The target is a KTSC domain-containing protein from Pedobacter.

Target sequence: MKTRLLNTRNKIVTPSSGTTNHVDYAEHKQVLEIAYTGGKTYHYYNVDLNVWNEYRTEVLNGGSSGVFVNTRIKPVYHNYEQIY

Starting antibody Fv, numbered sequentially along each chain: VH: EVQLQESGPSLVKPSQTLSLTCSVTGDSVTRRAWSWIRKFPGNKLEYMGYIDMSGETEYHPSLKSRISITRDTSKNQHYLQLSSVTTEDTATYYCANPLYDYWGEGTLVTVSA VL: DIVLTQSPATLSVTPGDSVSLSCRASQSKSGVLHWYQQKSHESPRLLIKYNTQKASGIPSRFSGSGSGTDFTLSINSVETEDFGMYFCQQDYDLPYTFGGGTKLEIK

A model of the two together, with the target as the first chain:
Amino acid sequence: MKTRLLNTRNKIVTPSSGTTNHVDYAEHKQVLEIAYTGGKTYHYYNVDLNVWNEYRTEVLNGGSSGVFVNTRIKPVYHNYEQIY
Amino acid sequence: EVQLQESGPSLVKPSQTLSLTCSVTGDSVTRRAWSWIRKFPGNKLEYMGYIDMSGETEYHPSLKSRISITRDTSKNQHYLQLSSVTTEDTATYYCANPLYDYWGEGTLVTVSA
Amino acid sequence: DIVLTQSPATLSVTPGDSVSLSCRASQSKSGVLHWYQQKSHESPRLLIKYNTQKASGIPSRFSGSGSGTDFTLSINSVETEDFGMYFCQQDYDLPYTFGGGTKLEIK
């Protein structure tokens, strides 16, 4: 089976999140990947690098991945695809 | 209520390994990334590296051959090891999570024969 | 590496003066950085994150602005407790880097 996961150096595993299992970002494609705890994985298209950098920084420093997704990603980025 | 405290020797001889401990209270060492930052004489800061929530590390490329950041989750501590030190490694060493404004008090380490 | 160039290196002022501290990035990766204060014998303290967002407990006289490669920390009506070192920092491109600092001192 061919994987559609990004598997970039940006990938962050979020074990303490109740919303996400991991997040990842392909800079050259501007694609944000979010693997949700419910088992589904999404690609959000045309996500600006500065939004990814803020998301990464918040998550690495202990911010809520779920709050970021629900306030900064889902309401703004409507071009997306469920990949799993 | 989060507190960070560095501990370790204040004097290290050249060619030895510098070893520091950061004790974390009020938060889990696995809750967020924890960083080591040092301040050289002359007020220059260097971001040395971090250990993330899953235990993965990122290091400054100039230090990559000599640095190790590790943790012990049962003691709620993380550690810095810097091998083959020279007098150029004399600095005040901080453990930190800068964006949540968590900083240790800093510990001066002098590398001298 | 992204080099952050802070100017001036030293800024001598009288309390009550308003000042601007400059940080220029060598590359326009994300156009975002953070600002820290460090007073004598203290640990650094976060002032501004993501260019413009004041950290918790930071007085209103501090503000940040800028984008791209040019960033500014402004202090309106400097108070005696504001003297010390100011550093800009980027953590979006490895290695993470700090500027060389601006020393704010009493004239």

All structures and binding effects described here were predicted by computation, and none was measured.

The first trial, light-chain V32L, was expected to enhance affinity. The valine in CDR-L1 had made no consistent contact, whereas the leucine lay against target N53 and E54, and the binding pose moved. One extra carbon probably let the side chain reach the target helix. This variant became the current lead.

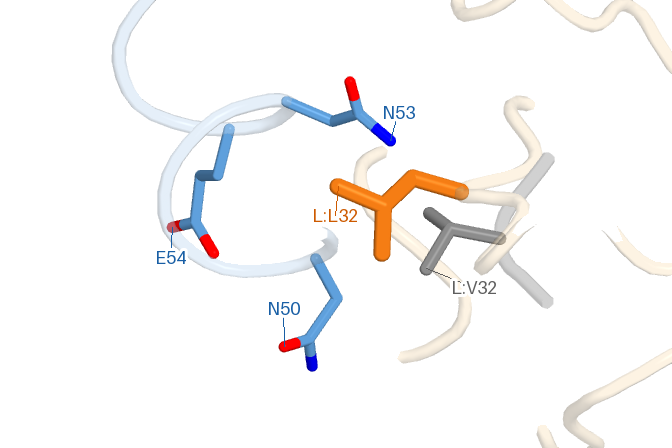
Light-chain V32L beside target N50, N53 and E54, with the old side chain in gray, the new one in orange and target residues in blue. Here and below, any dashes link polar atoms that lie close in one sampled model; the text follows the consensus of the predictions, so the two can differ.

Heavy-chain R32K+Y100F with light-chain K49R scored far below the current lead, and no reliable binding pose emerged. In the lead, heavy-chain R32 had hydrogen-bonded to the backbone of target N61 and rested against N61 and G62. Heavy-chain Y100 had touched N61 and bonded to the target G63 backbone, while light-chain K49, in the framework, only grazed target E58. Losing the guanidinium group or the tyrosine hydroxyl could have mattered, but the changes could not be separated.

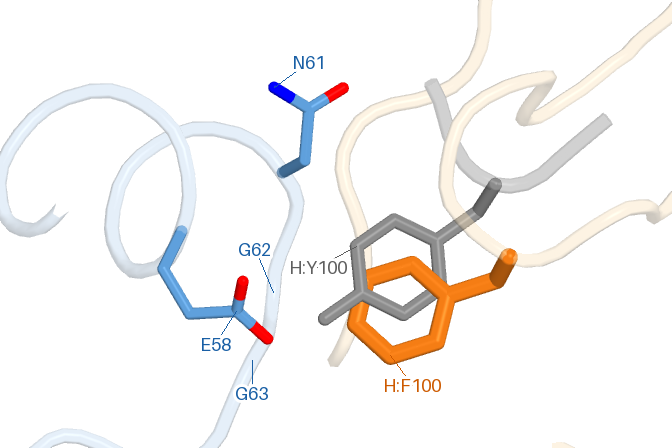
Heavy-chain Y100F with target E58, N61, G62 and G63.

Heavy-chain R32S alone was predicted to destabilize the complex severely, again leaving the pose uncertain. Serine can donate a hydrogen bond, but it was probably too short to replace this CDR-H1 arginine against target N61 and G62, where the helix gives way to a loop.

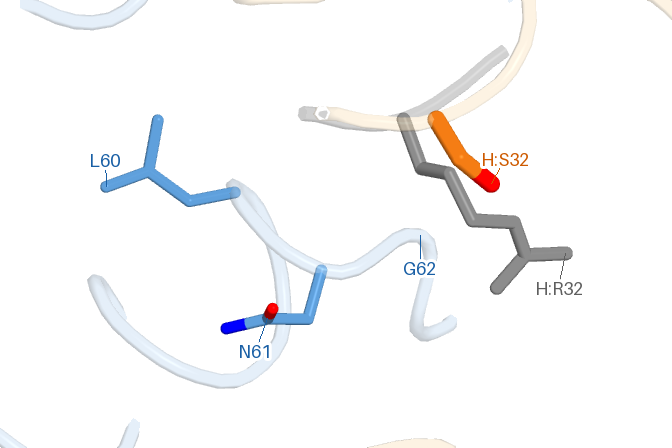
Heavy-chain R32S laid onto the earlier design's pose, near target L60, N61 and G62.

Light-chain G31I+L33V+D91N came out behind in the prediction. CDR-L1 positions 31 and 33 had no lasting contact before or after. In CDR-L3, N91 kept the aspartate's backbone hydrogen bond to target R56 and added a bond to T57. However, the pose moved and light-chain L32 lost its hold on target N53 and E54. Changing both its neighbours may have displaced the leucine.

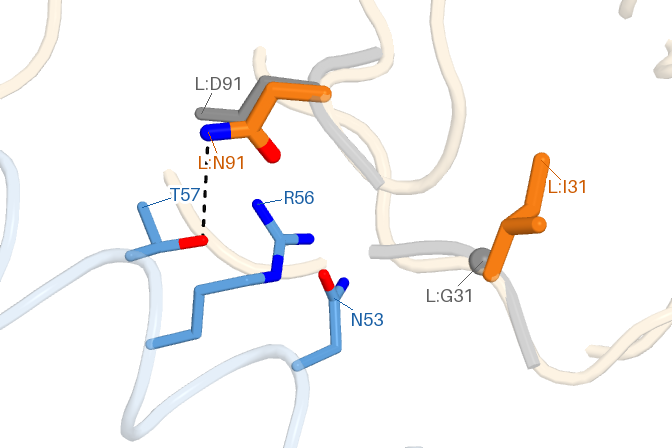
Light-chain D91N and G31I with target N53, R56 and T57.

Heavy-chain P98L with light-chain T52S+D91N was predicted to stabilize the complex. The CDR-H3 proline had made no regular contact, but L98 settled against target L60 and formed a backbone hydrogen bond to N61. Leucine offers both a hydrophobic side chain and the backbone NH that proline lacks. Light-chain N91 again added a bond to target T57, while position 52 remained out of contact.

Elsewhere, heavy-chain L99 gained a backbone bond to target N61, and light-chain Y92 gained one to R56. Heavy-chain N97 and Y100 stopped pressing against N61, as did heavy-chain R32 against G62. No single change could be credited, and all three passed into the new lead.

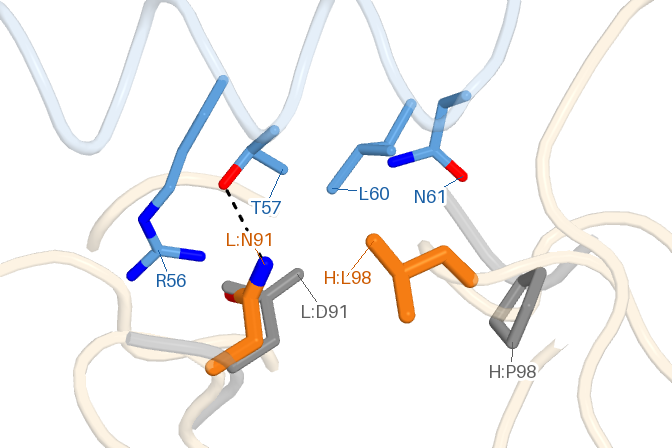
Light-chain D91N and heavy-chain P98L with target R56, T57, L60 and N61.

A large drop in affinity was predicted for heavy-chain R32F+D52M+N97S, which could not be placed on the target with confidence. Heavy-chain R32 and N97 had both hydrogen-bonded to target N61, whereas D52 only brushed target L60. Phenylalanine has no side-chain donor and serine has less reach than asparagine, so the grip on N61 may have weakened from both sides.

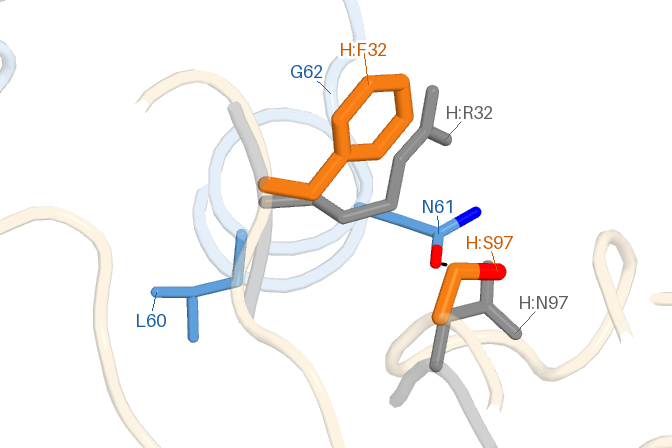
Heavy-chain R32F and N97S with target L60, N61 and G62.

Light-chain L32R scored far below the current lead and yielded no dependable pose. The leucine had fitted against target N53 and E54. Although an arginine might seem a natural partner for that glutamate, the result suggested that a compact nonpolar fit mattered more here than an opposite charge.

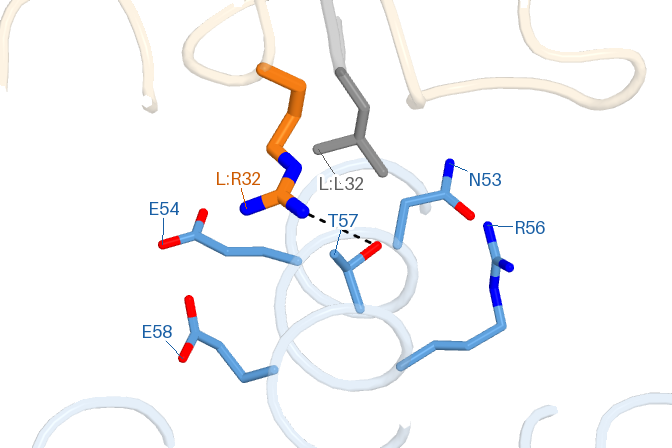
Light-chain L32R with target N53, E54, R56, T57 and E58.

Heavy-chain M53F was expected to reduce affinity sharply. The CDR-H2 methionine had nestled among target P15, V59 and L60. Phenylalanine kept V59 and L60 but exchanged P15 for I12, and heavy-chain S54 lost contact with target V13. Meanwhile heavy-chain R32 regained target G62, and light-chain Q53 bonded to target E54. These exchanges did not readily explain so large a loss, though a rigid ring may fit this hydrophobic patch less well than flexible methionine.

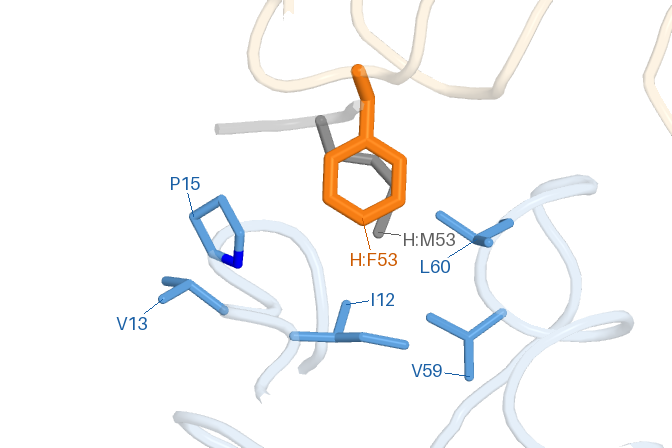
Heavy-chain M53F with target I12, V13, P15, V59 and L60.

With heavy-chain R32S+L98Q, the design fell behind in the prediction and took up a different pose. The arginine's and leucine's contacts with target L60 and N61 gave way to faint ones, S32 with target L49 and Q98 with target H28. The loss was milder than for R32S alone, but with another lead and another pose, that did not show that glutamine helped.

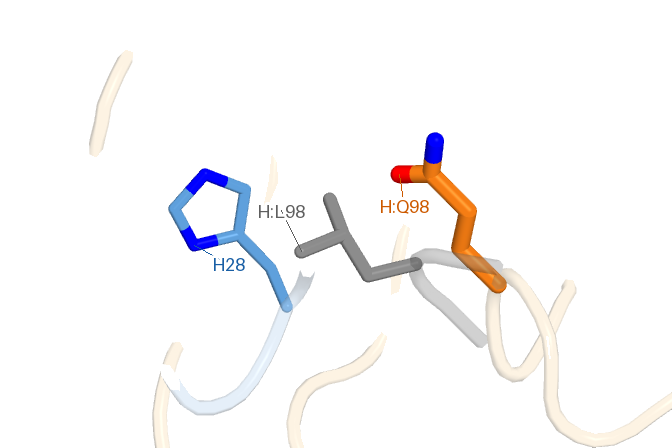
Heavy-chain L98Q near target H28, with the old binder laid onto the new pose.

Light-chain L33I+Y92N scored above the current lead. Position 33 stayed clear of the target. In CDR-L3, Y92 had touched target L49 and N53 and made a backbone bond to R56, whereas the smaller N92 kept only N53. Light-chain L32, however, extended its contact to target N50. A better seating of that leucine may have outweighed the losses, though either change could have been responsible. Both were carried forward.

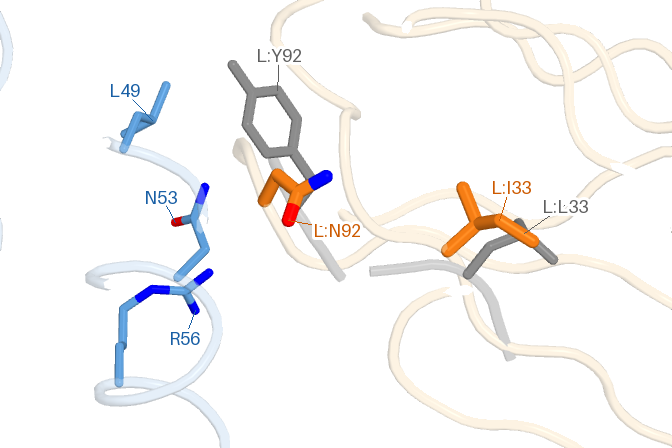
Light-chain Y92N and L33I with target L49, N53 and R56.

Heavy-chain L98T with light-chain N91E was predicted to destabilize the complex greatly. Neither new residue engaged the target consistently, so the links from L98 to target L60 and N61 disappeared, along with those from N91 to target R56 and T57. The pose moved, and heavy-chain L99 lost its backbone bond to N61. Threonine offers less hydrophobic surface than leucine, and the longer, charged glutamate may not have fitted the asparagine's place.

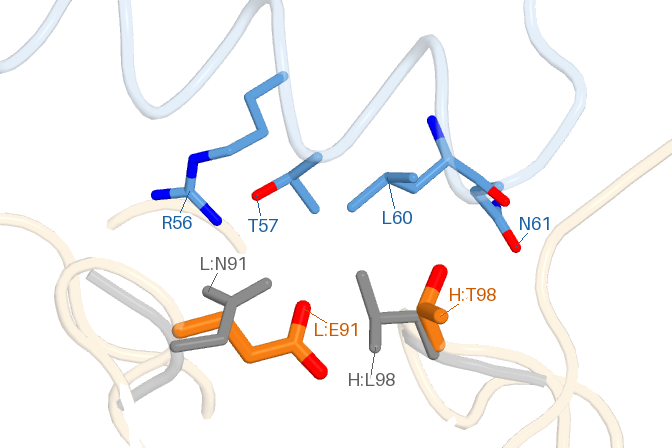
Heavy-chain L98T and light-chain N91E with target R56, T57, L60 and N61.

Heavy-chain L99Q with light-chain L32Y came out far behind in the prediction, without a trustworthy pose. Heavy-chain L99 had lain against target T57 and N61, and light-chain L32 against target N50, N53 and E54. Although these target residues are polar, their carbon atoms offer surfaces for a leucine to cover, and a polar amide or a bulky ring may have done that poorly.

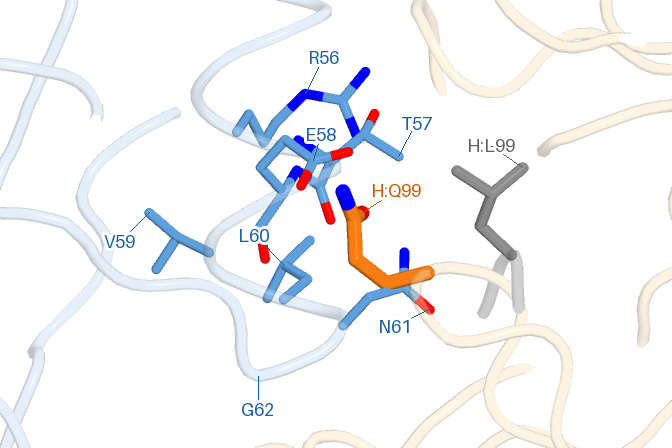
Heavy-chain L99Q laid onto the earlier design's pose, beside target R56 through G62.

Heavy-chain R31F left predicted affinity essentially unchanged. This CDR-H1 arginine had only skimmed target G62, and phenylalanine skimmed S16 and G62. The position appeared to lie at the rim of the interface, and the current lead was kept.

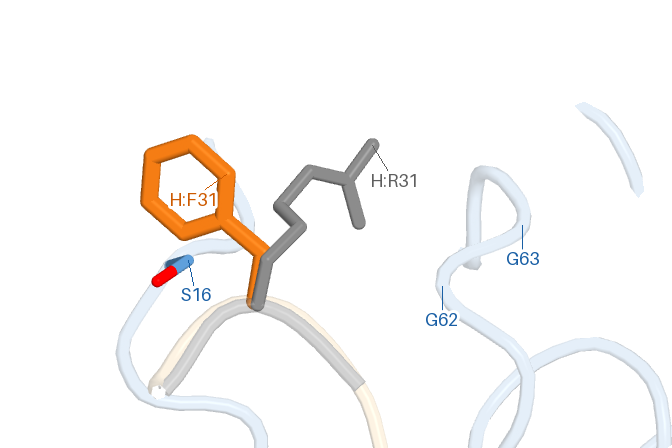
Heavy-chain R31F with target S16, G62 and G63.

Heavy-chain L98D with light-chain G31D+Y96L was expected to reduce affinity drastically, and its pose was unresolved. Heavy-chain L98 had covered target L60, light-chain Y96 had hydrogen-bonded to target R56, and light-chain G31 had lightly touched target N50. Placing a charge against L60 and removing the tyrosine hydroxyl were both plausible causes.

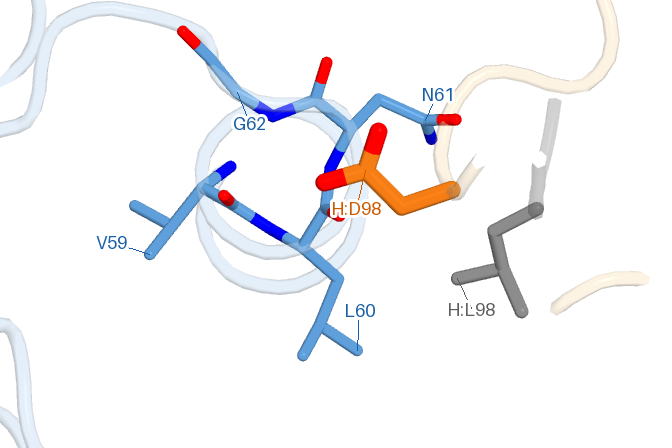
Heavy-chain L98D laid onto the earlier design's pose, near target V59, L60, N61 and G62.

Heavy-chain R32L+Y50M with light-chain L32T scored far below the current lead. Heavy-chain L32 lay against target N61 and G62 but lacked the arginine's hydrogen bond, while M50 in CDR-H2 retained the tyrosine's contact with target L60. Light-chain T32 lost target N53 and E54 and scarcely reached N50. The missing bond and the shorter light-chain residue may both have contributed.

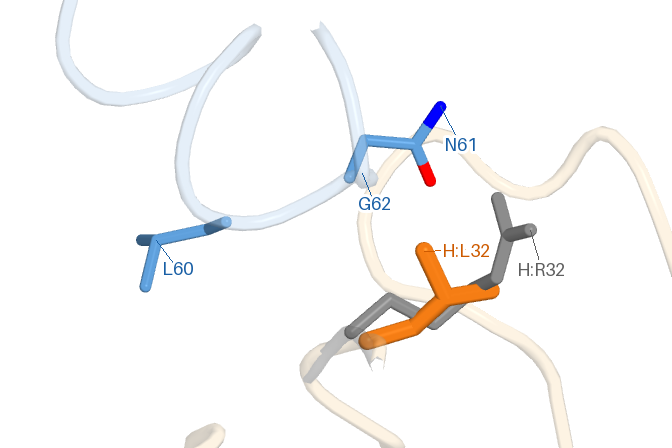
Heavy-chain R32L with target L60, N61 and G62.

Light-chain L32I+Y50L fell far behind in the prediction. Isoleucine kept target N50 and N53 but lost E54. In CDR-L2, L50 kept the tyrosine's contacts with target E54 and T57 but lost E58, including the hydrogen bond. Both leucine's shape and tyrosine's hydroxyl may have mattered.

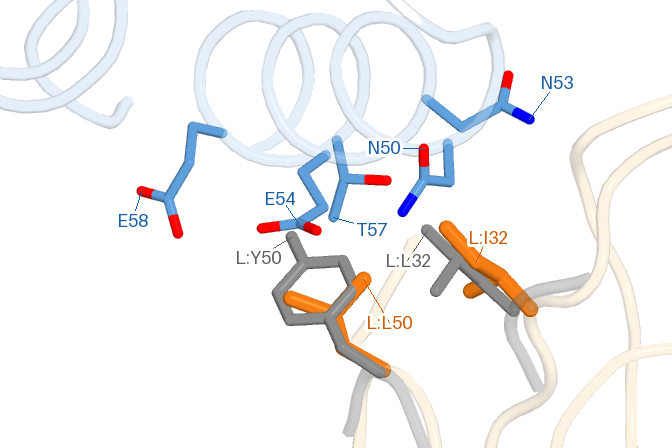
Light-chain L32I and Y50L with target N50, N53, E54, T57 and E58.

The best design overall carried heavy-chain P98L and light-chain V32L+L33I+T52S+D91N+Y92N. It scored far above the starting antibody, and its interface was predicted with confidence.

Final sequences: VH: EVQLQESGPSLVKPSQTLSLTCSVTGDSVTRRAWSWIRKFPGNKLEYMGYIDMSGETEYHPSLKSRISITRDTSKNQHYLQLSSVTTEDTATYYCANLLYDYWGEGTLVTVSA VL: DIVLTQSPATLSVTPGDSVSLSCRASQSKSGLIHWYQQKSHESPRLLIKYNSQKASGIPSRFSGSGSGTDFTLSINSVETEDFGMYFCQQNNDLPYTFGGGTKLEIK

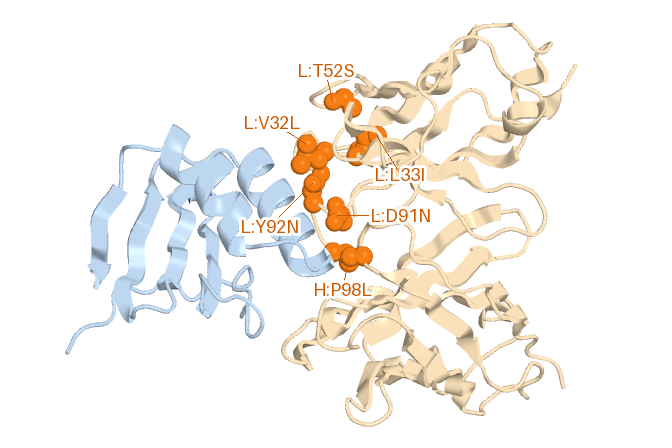
The final complex, with the target in pale blue, the binder in pale orange and side chains that differ from the start as orange spheres.

For this target, the predictions favored a binder that follows the helix from N50 to N61. At its end, they favored heavy-chain R32, N97 and the backbones of L98 and L99 hydrogen-bonding to target N61, with the heavy-chain A33 backbone bonding to target L60. Heavy-chain Y50 and L98 covered L60, and the flexible heavy-chain M53 fitted among target P15, V59 and L60.

Along the helix, they favored leucine at light-chain 32 against target N50, N53 and E54, and hydrogen bonds from light-chain Y50 to target E58, Y96 to R56, and N91 to R56 and T57. Heavy-chain 31 tolerated a very different side chain.

The clearest changes to avoid, each tested alone, were serine at heavy-chain 32, phenylalanine at heavy-chain 53 and arginine at light-chain 32. Evidence from combined changes also argued, less directly, against polar or charged replacements for heavy-chain L98 and L99, and against removing the hydroxyls of light-chain Y50 and Y96.